# Fitting a nanobody to a Clostridium DUF2922 protein

The target, a DUF2922 domain-containing protein from Clostridium, presents a site where a helix, a strand and loops bring oily side chains together with charged groups and exposed backbone. A binder must cover the nonpolar surface while replacing the hydrogen bonds that polar groups give up with water.

Target sequence: MSNILSISFITSNGSKASLSIADVRENITKEEIENLMNLIIRKGYFETKNGSLIAINAAKIVKKEENKVI

Starting nanobody (VHH): EVQLLESGGGLVQPGGSLRLSCAASGFTFSDHAMSWVRQAPGKGPEWVSGIFPGGLGTYYARSVEGRFTISRDNSKNTLYLQMNSLRAEDTAVYYCAKNATPSLDGDGVSYDHRGQGTLVTVSS

Predicted complex (target, then binder):
């Protein structure tokens, strides 16, 4: 089972930008997610056409399970 | 001095797979975000995938998501890219890059350092 962390940020011109993080540990905590998002903002790992990422908007974890029915 | 040495490129048919490696030295590998960047003939650099330090996860350009897997082995100071379901548009020189800053909605990327690259050709 792999977890995908879907996160979004506010850009410097007020738009939203999103990013999917793969291979996230199954037991990742809210604190770890917030620390990652703040690291992304602080280090400037990403740019957008709407400016830099300046604030956290949202985060969710998407879990994938396969159940073969046929 | 920072050194990055890519290997594993070659000629492969569409639908095929390759695994790239990047040997790193001259810095504390485990402390840095690492990326793969590619450059097709006549085009500017395109960011492909990145991996955060500290096991915080991986991320991908939309054009390769679901087909490529980035990984690292900090004990060997080595970055990897597993490329599956290769397409003709994946043909490029692939570079290992330290601390890349890709554009989430464009093609631009900057980085501290890159290697000399390894050529991947996808052709029938």
């Amino acid at each position: 089972m792999s977890n995908i962390l879907s996160i979004s940020f506010i850009t410097s011109n007020g738009s939203k930008a999103s990013l999917s993080i793969a291979d996230v540990r199954e037991n990742i905590t809210k604190e770890e997610i917030e620390n990652l998002m703040n690291l992304i903002i602080r280090k400037g790992y990403f740019e957008t056409k709407n400016g830099s990422l300046i604030a956290i908007n949202a985060a969710k974890i998407v879990k994938k399970e396969e159940n073969k029915v046929i | 001095e920072v050194q990055l040495l890519e290997s594993g490129g070659g000629l492969v048919q569409p639908g095929g797979s390759l695994r790239l490696s990047c040997a790193a030295s001259g810095f504390t590998f485990s402390d840095h975000a690492m990326s793969w960047v590619r450059q097709a003939p006549g085009k500017g650099p395109e960011w492909v995938s990145g991996i955060f330090p500290g096991g915080l996860g991986t991320y991908y350009a939309r054009s390769v998501e679901g087909r490529f897997t980035i990984s690292r082995d900090n004990s060997k100071n080595t970055l990897y890219l597993q490329m599956n379901s290769l397409r003709a548009e994946d043909t490029a020189v692939y570079y290992c890059a330290k601390n890349a800053t890709p554009s989430l909605d464009g093609d631009g990327v900057s980085y501290d350092h890159r290697g000399q690259g390894t050529l991947v050709t996808v052709s029938s």

Numbering runs sequentially along each chain, not by an antibody scheme. All structures and changes in binding are predicted, not measured.

The nanobody begins with CDR2 against the target's strand and helix, and CDR3 along the target loop from Y45 to K49. Each design is compared with its parent, the best design so far, and only an improvement is carried forward. All edits are to the binder.

## A33P

Determine whether predicted binding rises after A33P.

Result: No, it stays about flat. In CDR1, alanine and proline both rest against target Y45. Either offers a small nonpolar surface to the ring, which may explain the tie. The parent keeps A33.

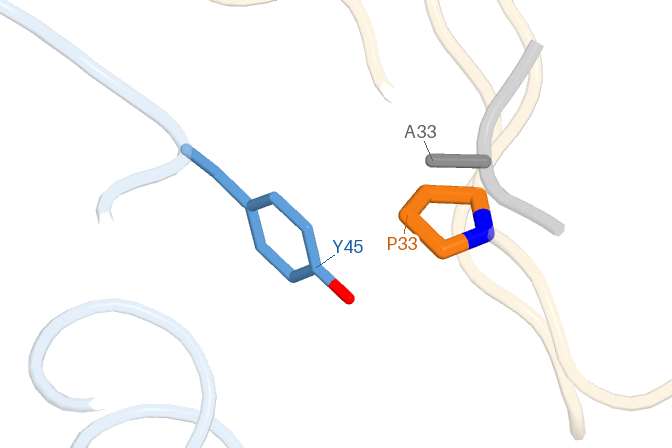
A33P beside target Y45, with the old side chain gray, the new one orange and target residues blue. These views use one predicted model apiece and draw its polar contacts as dashes; only those that persist from model to model count as bonds in the text.

## F52V+G57M

Is F52V+G57M predicted to bind better than the parent, worse, or the same?

Result: Worse. In CDR2, F52 lies against a hydrophobic patch of target I21, L36, I40, Y45 and F46, while G57 grazes target I21, A22 and D23. Valine may underfill the patch, or methionine may crowd the strand, but the variant has no reliable pose to test either idea.

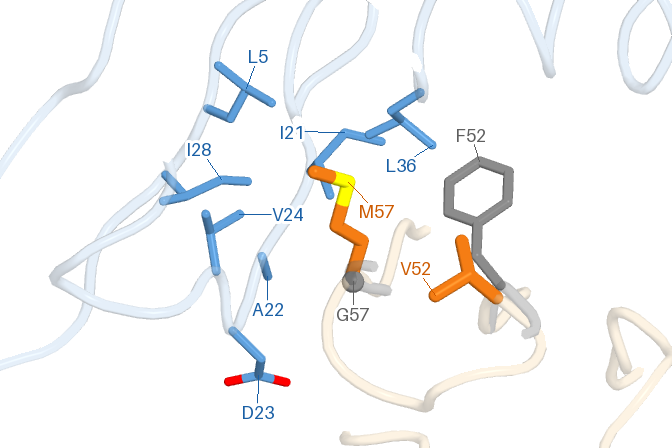
F52V+G57M laid onto the parent's pose, near target I21, A22, D23 and L36.

## L104Y+G106W

Is L104Y+G106W expected to be a poorer binder than the parent?

Result: Yes, a poorer one. L104 in CDR3 nestles among target L19, F46, T48 and L53 and shares a backbone hydrogen bond with target E47. Binder G106 only brushes target K49. Two large aromatics may be too much here, although the variant cannot be placed with confidence.

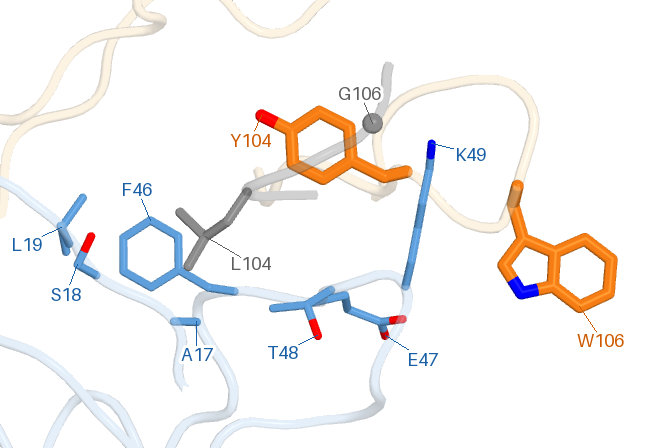
L104Y+G106W overlaid on the parent's pose, near target L19, F46, T48 and K49.

## L104I

If L104I were made, would predicted binding suffer?

Result: No, it would hold about steady. Isoleucine keeps the contacts with target L19, F46, T48 and L53 and the backbone bond to E47. The site seems to accept different branching at the same size and hydrophobicity. L104 stays.

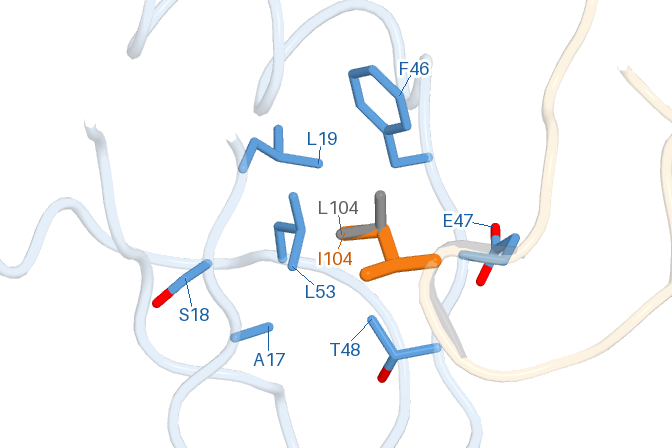
L104I among target L19, F46, E47, T48 and L53.

## L56V+A100L

Does L56V+A100L represent an improvement in predicted binding?

Result: No, a regression. L56 in CDR2 leans on L36 of the target helix, and A100 in CDR3 just reaches target Y45. Valine might fall short, or leucine might lack room. Without a dependable pose, the cause remains open.

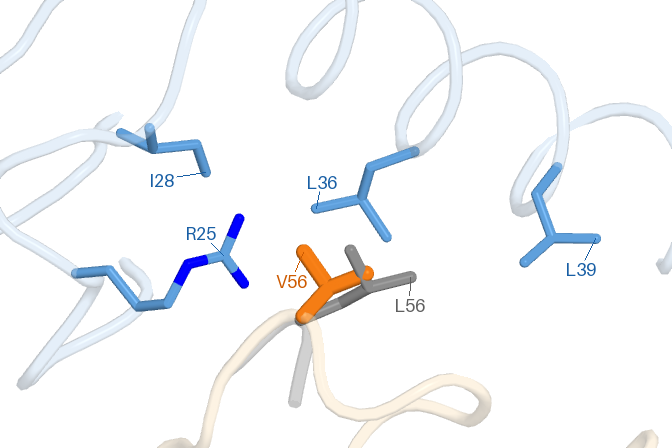
L56V near target R25, I28, L36 and L39.

## L56F+T58S

Is L56F+T58S expected to keep, gain or lose binding?

Result: It is likely to gain binding. F56 retains target L36 and also reaches E32 on the same helix. Nearby in CDR2, S58 keeps the backbone-to-backbone bond with target A22 but loses threonine's other hydrogen bonds, to target A22 and D23. Broader helix coverage may outweigh that loss, or the smaller serine may ease the fit. Neither edit is isolated, and both enter the new parent.

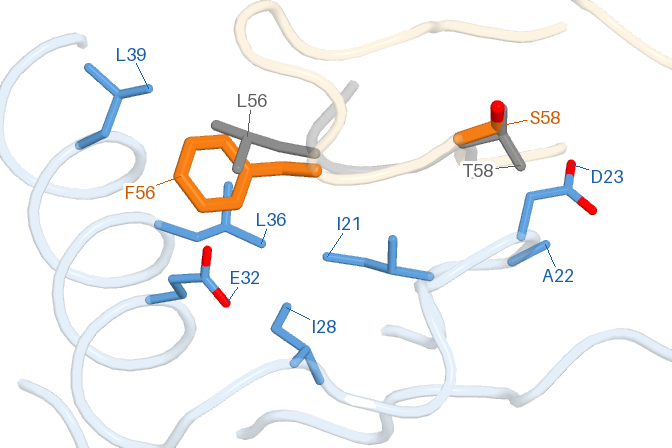
L56F+T58S near target A22, D23, E32 and L36.

## P53Y+A100V

Determine whether modelled binding rises after P53Y+A100V.

Result: No, it falls. P53 in CDR2 skims target L39 and Y45, and binder A100 also lies at the edge of Y45. Light contact need not mean spare room, and losing proline could loosen the loop. Both are conjectures, since the variant's placement is uncertain.

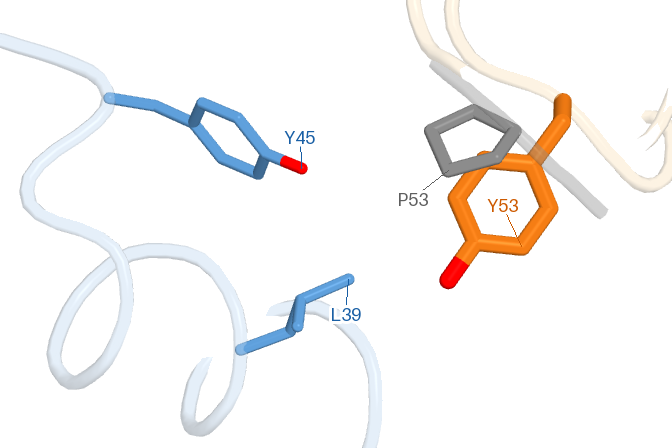
P53Y beside target L39 and Y45.

## Y59S+D105S

Is predicted binding better, worse or the same with Y59S+D105S?

Result: Far worse. Y59 in CDR2 covers target L19 and F46. D105 in CDR3 lies against target T48 and K49 and hydrogen-bonds to the K49 backbone. No trustworthy pose emerges, but serine is probably too small to replace the ring and may also miss aspartate's bond.

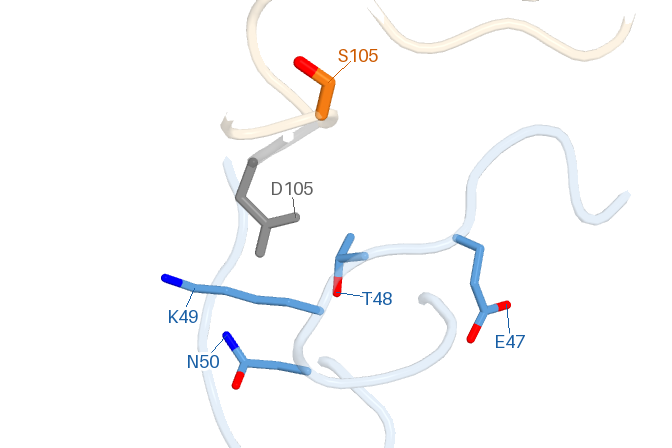
D105S near target E47, T48, K49 and N50.

## P102M

Is P102M predicted to be a poorer binder than the parent?

Result: No, a better one. This CDR3 position keeps its contact with target F46 and its backbone bond to E47, and adds a backbone bond to target Y45. Proline lacks the amide hydrogen that methionine can donate, so the gain plausibly comes from the main chain more than the side chain. M102 joins the parent.

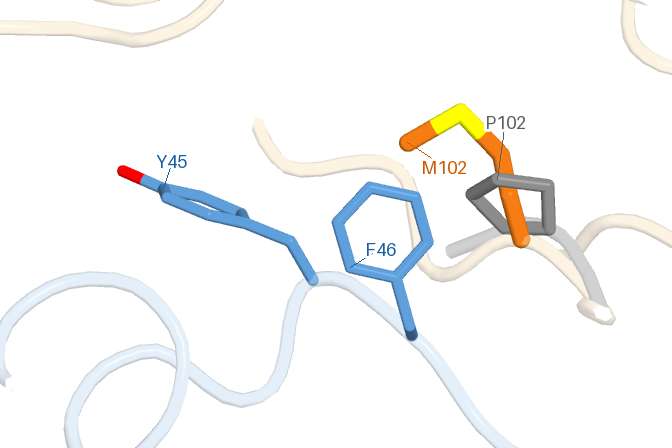
P102M beside target Y45 and F46.

## D105Y

If D105Y were made, would computed binding suffer?

Result: No, it would stay about level. Tyrosine still touches target K49 but gives up the hydrogen bond to its backbone and the contact with target T48. A ring against lysine's hydrocarbon stem may compensate, or the lost contacts may be worth little. The parent retains D105.

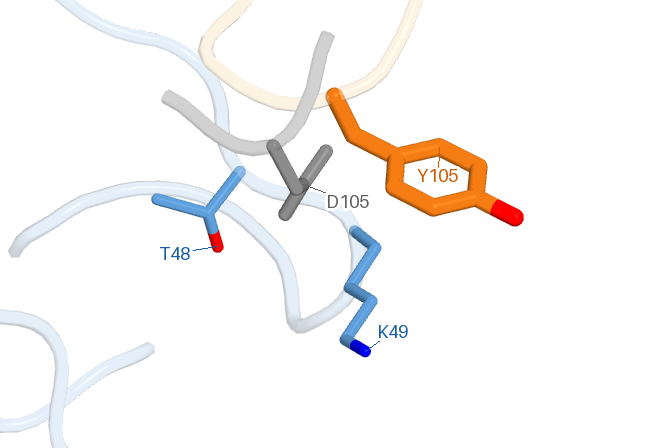
D105Y beside target T48 and K49.

## A33P+F56L

Does A33P+F56L improve predicted binding?

Result: Yes, it does. P33 meets target Y45 as alanine does. The restored L56 gives up target E32 and sits against I28 and L36, while binder G55 gains a backbone bond with target R25.

A33P alone is neutral in the starting design, which hints that a resettled CDR2 matters, but the background has changed and the credit cannot be divided. The parent now carries A33P+T58S+P102M.

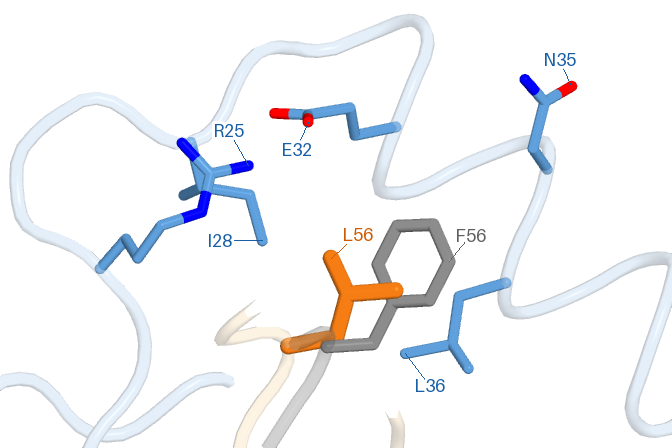
F56L near target R25, I28, E32 and L36.

## Y59I+D105L

Should Y59I+D105L be expected to keep, gain or lose binding?

Result: It is likely to lose a great deal. I59 keeps target F46 but trades L19 for I21. Binder L105 touches target K49 without the hydrogen bond or the T48 contact. Because D105Y sheds those same interactions harmlessly, suspicion falls on the missing ring at binder position 59.

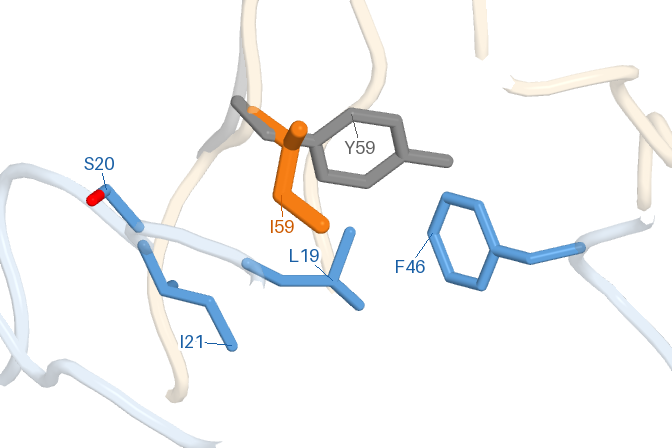
Y59I near target L19, S20, I21 and F46.

## L56F+T101P

Determine whether computed binding rises after L56F+T101P.

Result: No, it falls sharply. F56 adds target E32 to I28 and L36, and binder L104 picks up target L53. In CDR3, however, P101 exchanges threonine's hydrogen bond to the target G44 backbone and its E47 contact for a contact with F46. Proline removes a hydroxyl and restricts the loop, a plausible cost, though F56 may contribute too.

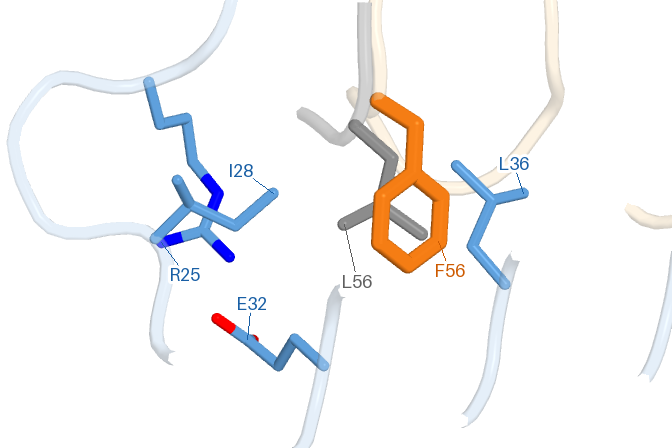
L56F near target R25, I28, E32 and L36.

## F52W+L104V

Does F52W+L104V come out better, worse or the same in predicted binding?

Result: Much worse. W52 keeps target I21, L36, I40 and F46 and adds Y45. The shorter V104 holds target T48 and the E47 backbone bond but loses F46. Binder T101 also loses its bond to target G44, and binder D105 its contact with target T48. An oversized ring, an undersized aliphatic group or both may unseat CDR3.

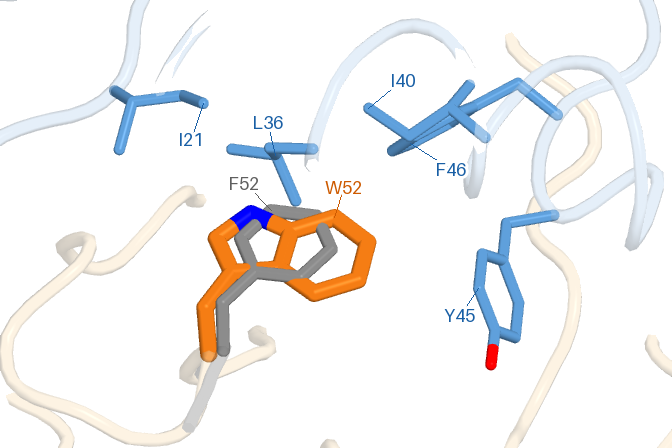
F52W among target I21, L36, I40, Y45 and F46.

## P33D+S103K

Is P33D+S103K modelled as a poorer binder than the parent?

Result: Yes, a far poorer one. D33 still contacts target Y45, and K103 in CDR3, like serine, hardly reaches target E47, so no salt bridge appears. The contacts do not explain the drop. One possibility is the cost of stripping water from aspartate beside an aromatic ring.

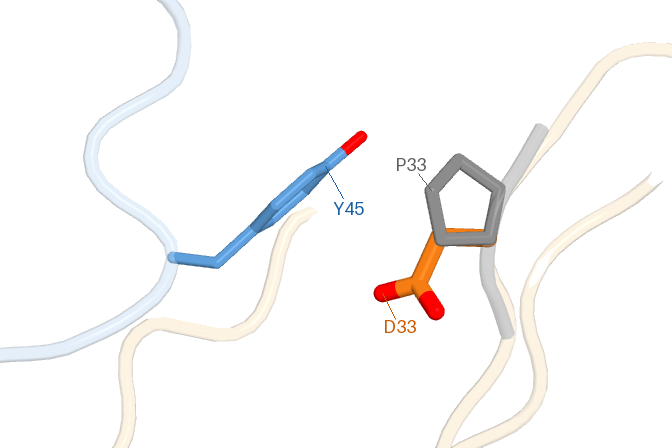
P33D beside target Y45.

## G57F+S103R

If G57F+S103R were made, would predicted binding suffer?

Result: Yes, it would. Both positions go from glancing to firm contact: F57 with target I21, V24, I28 and L36, and R103 with target E47. Binder Y60 also gains target A22. Yet binder G54 and G55 lose their hydrogen bonds to target R25, and binder L56 leaves target I28. The ring probably displaces the CDR2 turn, costing more than the new packing returns, though arginine's share is unknown.

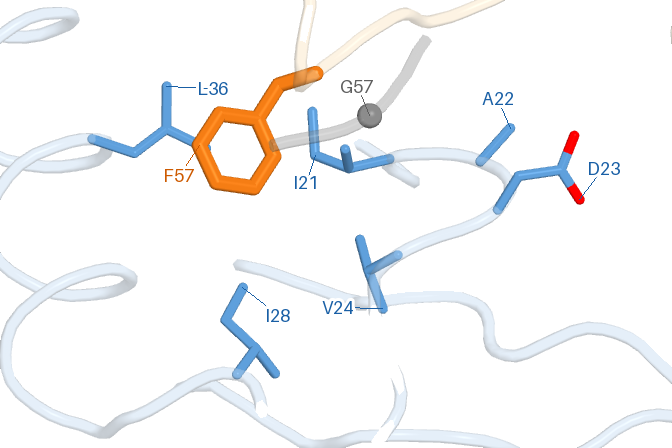
G57F among target I21, V24, I28 and L36.

## Y59N+D105R

Does Y59N+D105R represent an improvement in modelled binding?

Result: No, a large regression. N59 hydrogen-bonds to the backbone of target S20 but abandons L19 and F46. Binder R105 keeps only a contact with target K49, placing like charges close together. A new polar bond seems a poor substitute for covering hydrophobic surface, and repulsion may add to the loss.

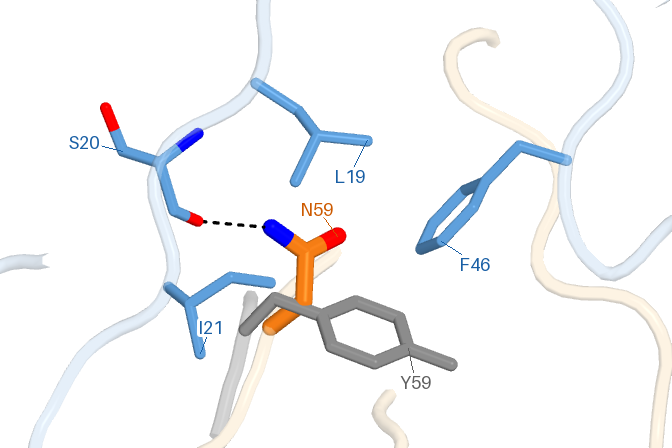
Y59N near target L19, S20, I21 and F46.

## L56F+L104Y

Is L56F+L104Y predicted to keep, gain or lose binding?

Result: It is likely to lose heavily. F56 again adds target E32. Y104 finds a hydrogen bond to the target S18 backbone but forfeits F46, T48 and the E47 backbone bond, and binder D105 also leaves target T48. Tyrosine may not fit leucine's seat, in keeping with L104Y+G106W, though neither design tests it alone.

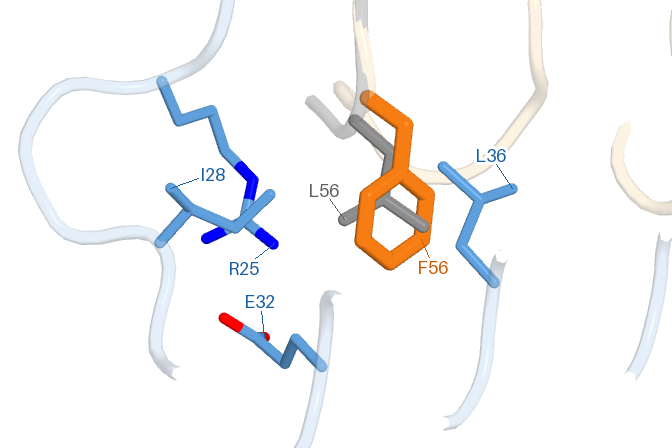
L56F beside target R25, I28, E32 and L36.

## P33A+L104F

Determine whether predicted binding rises after P33A+L104F.

Result: No, it drops steeply. A33 now only grazes target Y45. F104 keeps leucine's contacts and adds target A17 and L19, while binder Y59 gains target I21. Binder D105, however, loses its hold on target T48 and K49, hydrogen bond included. The larger ring may lever this end of CDR3 away, and the looser contact at binder position 33 may also matter.

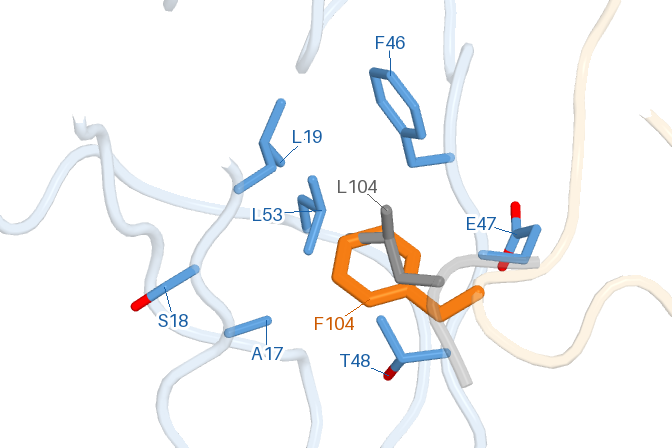
L104F among target A17, L19, F46, E47 and T48.

## What the target asks of a binder

The best design overall is A33P+T58S+P102M. It is predicted to bind far better than the starting nanobody, with moderate confidence in the modelled interface.

Final sequence: EVQLLESGGGLVQPGGSLRLSCAASGFTFSDHPMSWVRQAPGKGPEWVSGIFPGGLGSYYARSVEGRFTISRDNSKNTLYLQMNSLRAEDTAVYYCAKNATMSLDGDGVSYDHRGQGTLVTVSS

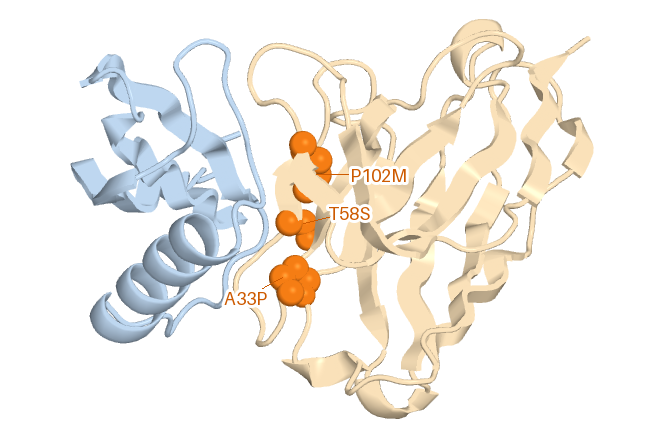
The final complex, with the target pale blue, the binder pale orange and side chains that differ from the start as orange spheres.

The predictions favor backbone hydrogen bonding in both CDR2 and CDR3. Binder G54 and G55 bond to target R25, S58 to target A22, M102 to target Y45 and E47, and L104 to target E47. A residue able to donate a backbone hydrogen bond at position 102 has the clearest support, since P102M is the only edit to improve predicted binding on its own. Keeping glycine at 57 and threonine at 101 appears to protect the bonding network.

Around target F46 and the nearby helix, the predictions favor closely sized hydrophobic side chains on the binder: phenylalanine at 52, tyrosine at 59 and leucine at 104, where isoleucine also serves in the starting design. Position 33 suits a small nonpolar residue, with proline in the best design. Leucine is retained at 56, where the value of phenylalanine seems to depend on accompanying edits, and 105 accepts aspartate or tyrosine.

The predictions disfavor designs that remove the ring at 59, resize 52 or 104, or put charge at 33, proline at 101, or bulk at 53, 57, 100 or 106. These warnings come from paired edits, so each is an inference. Together they suggest that extra side-chain contact is a poor bargain here when it disturbs the loops' hydrogen bonds to the target.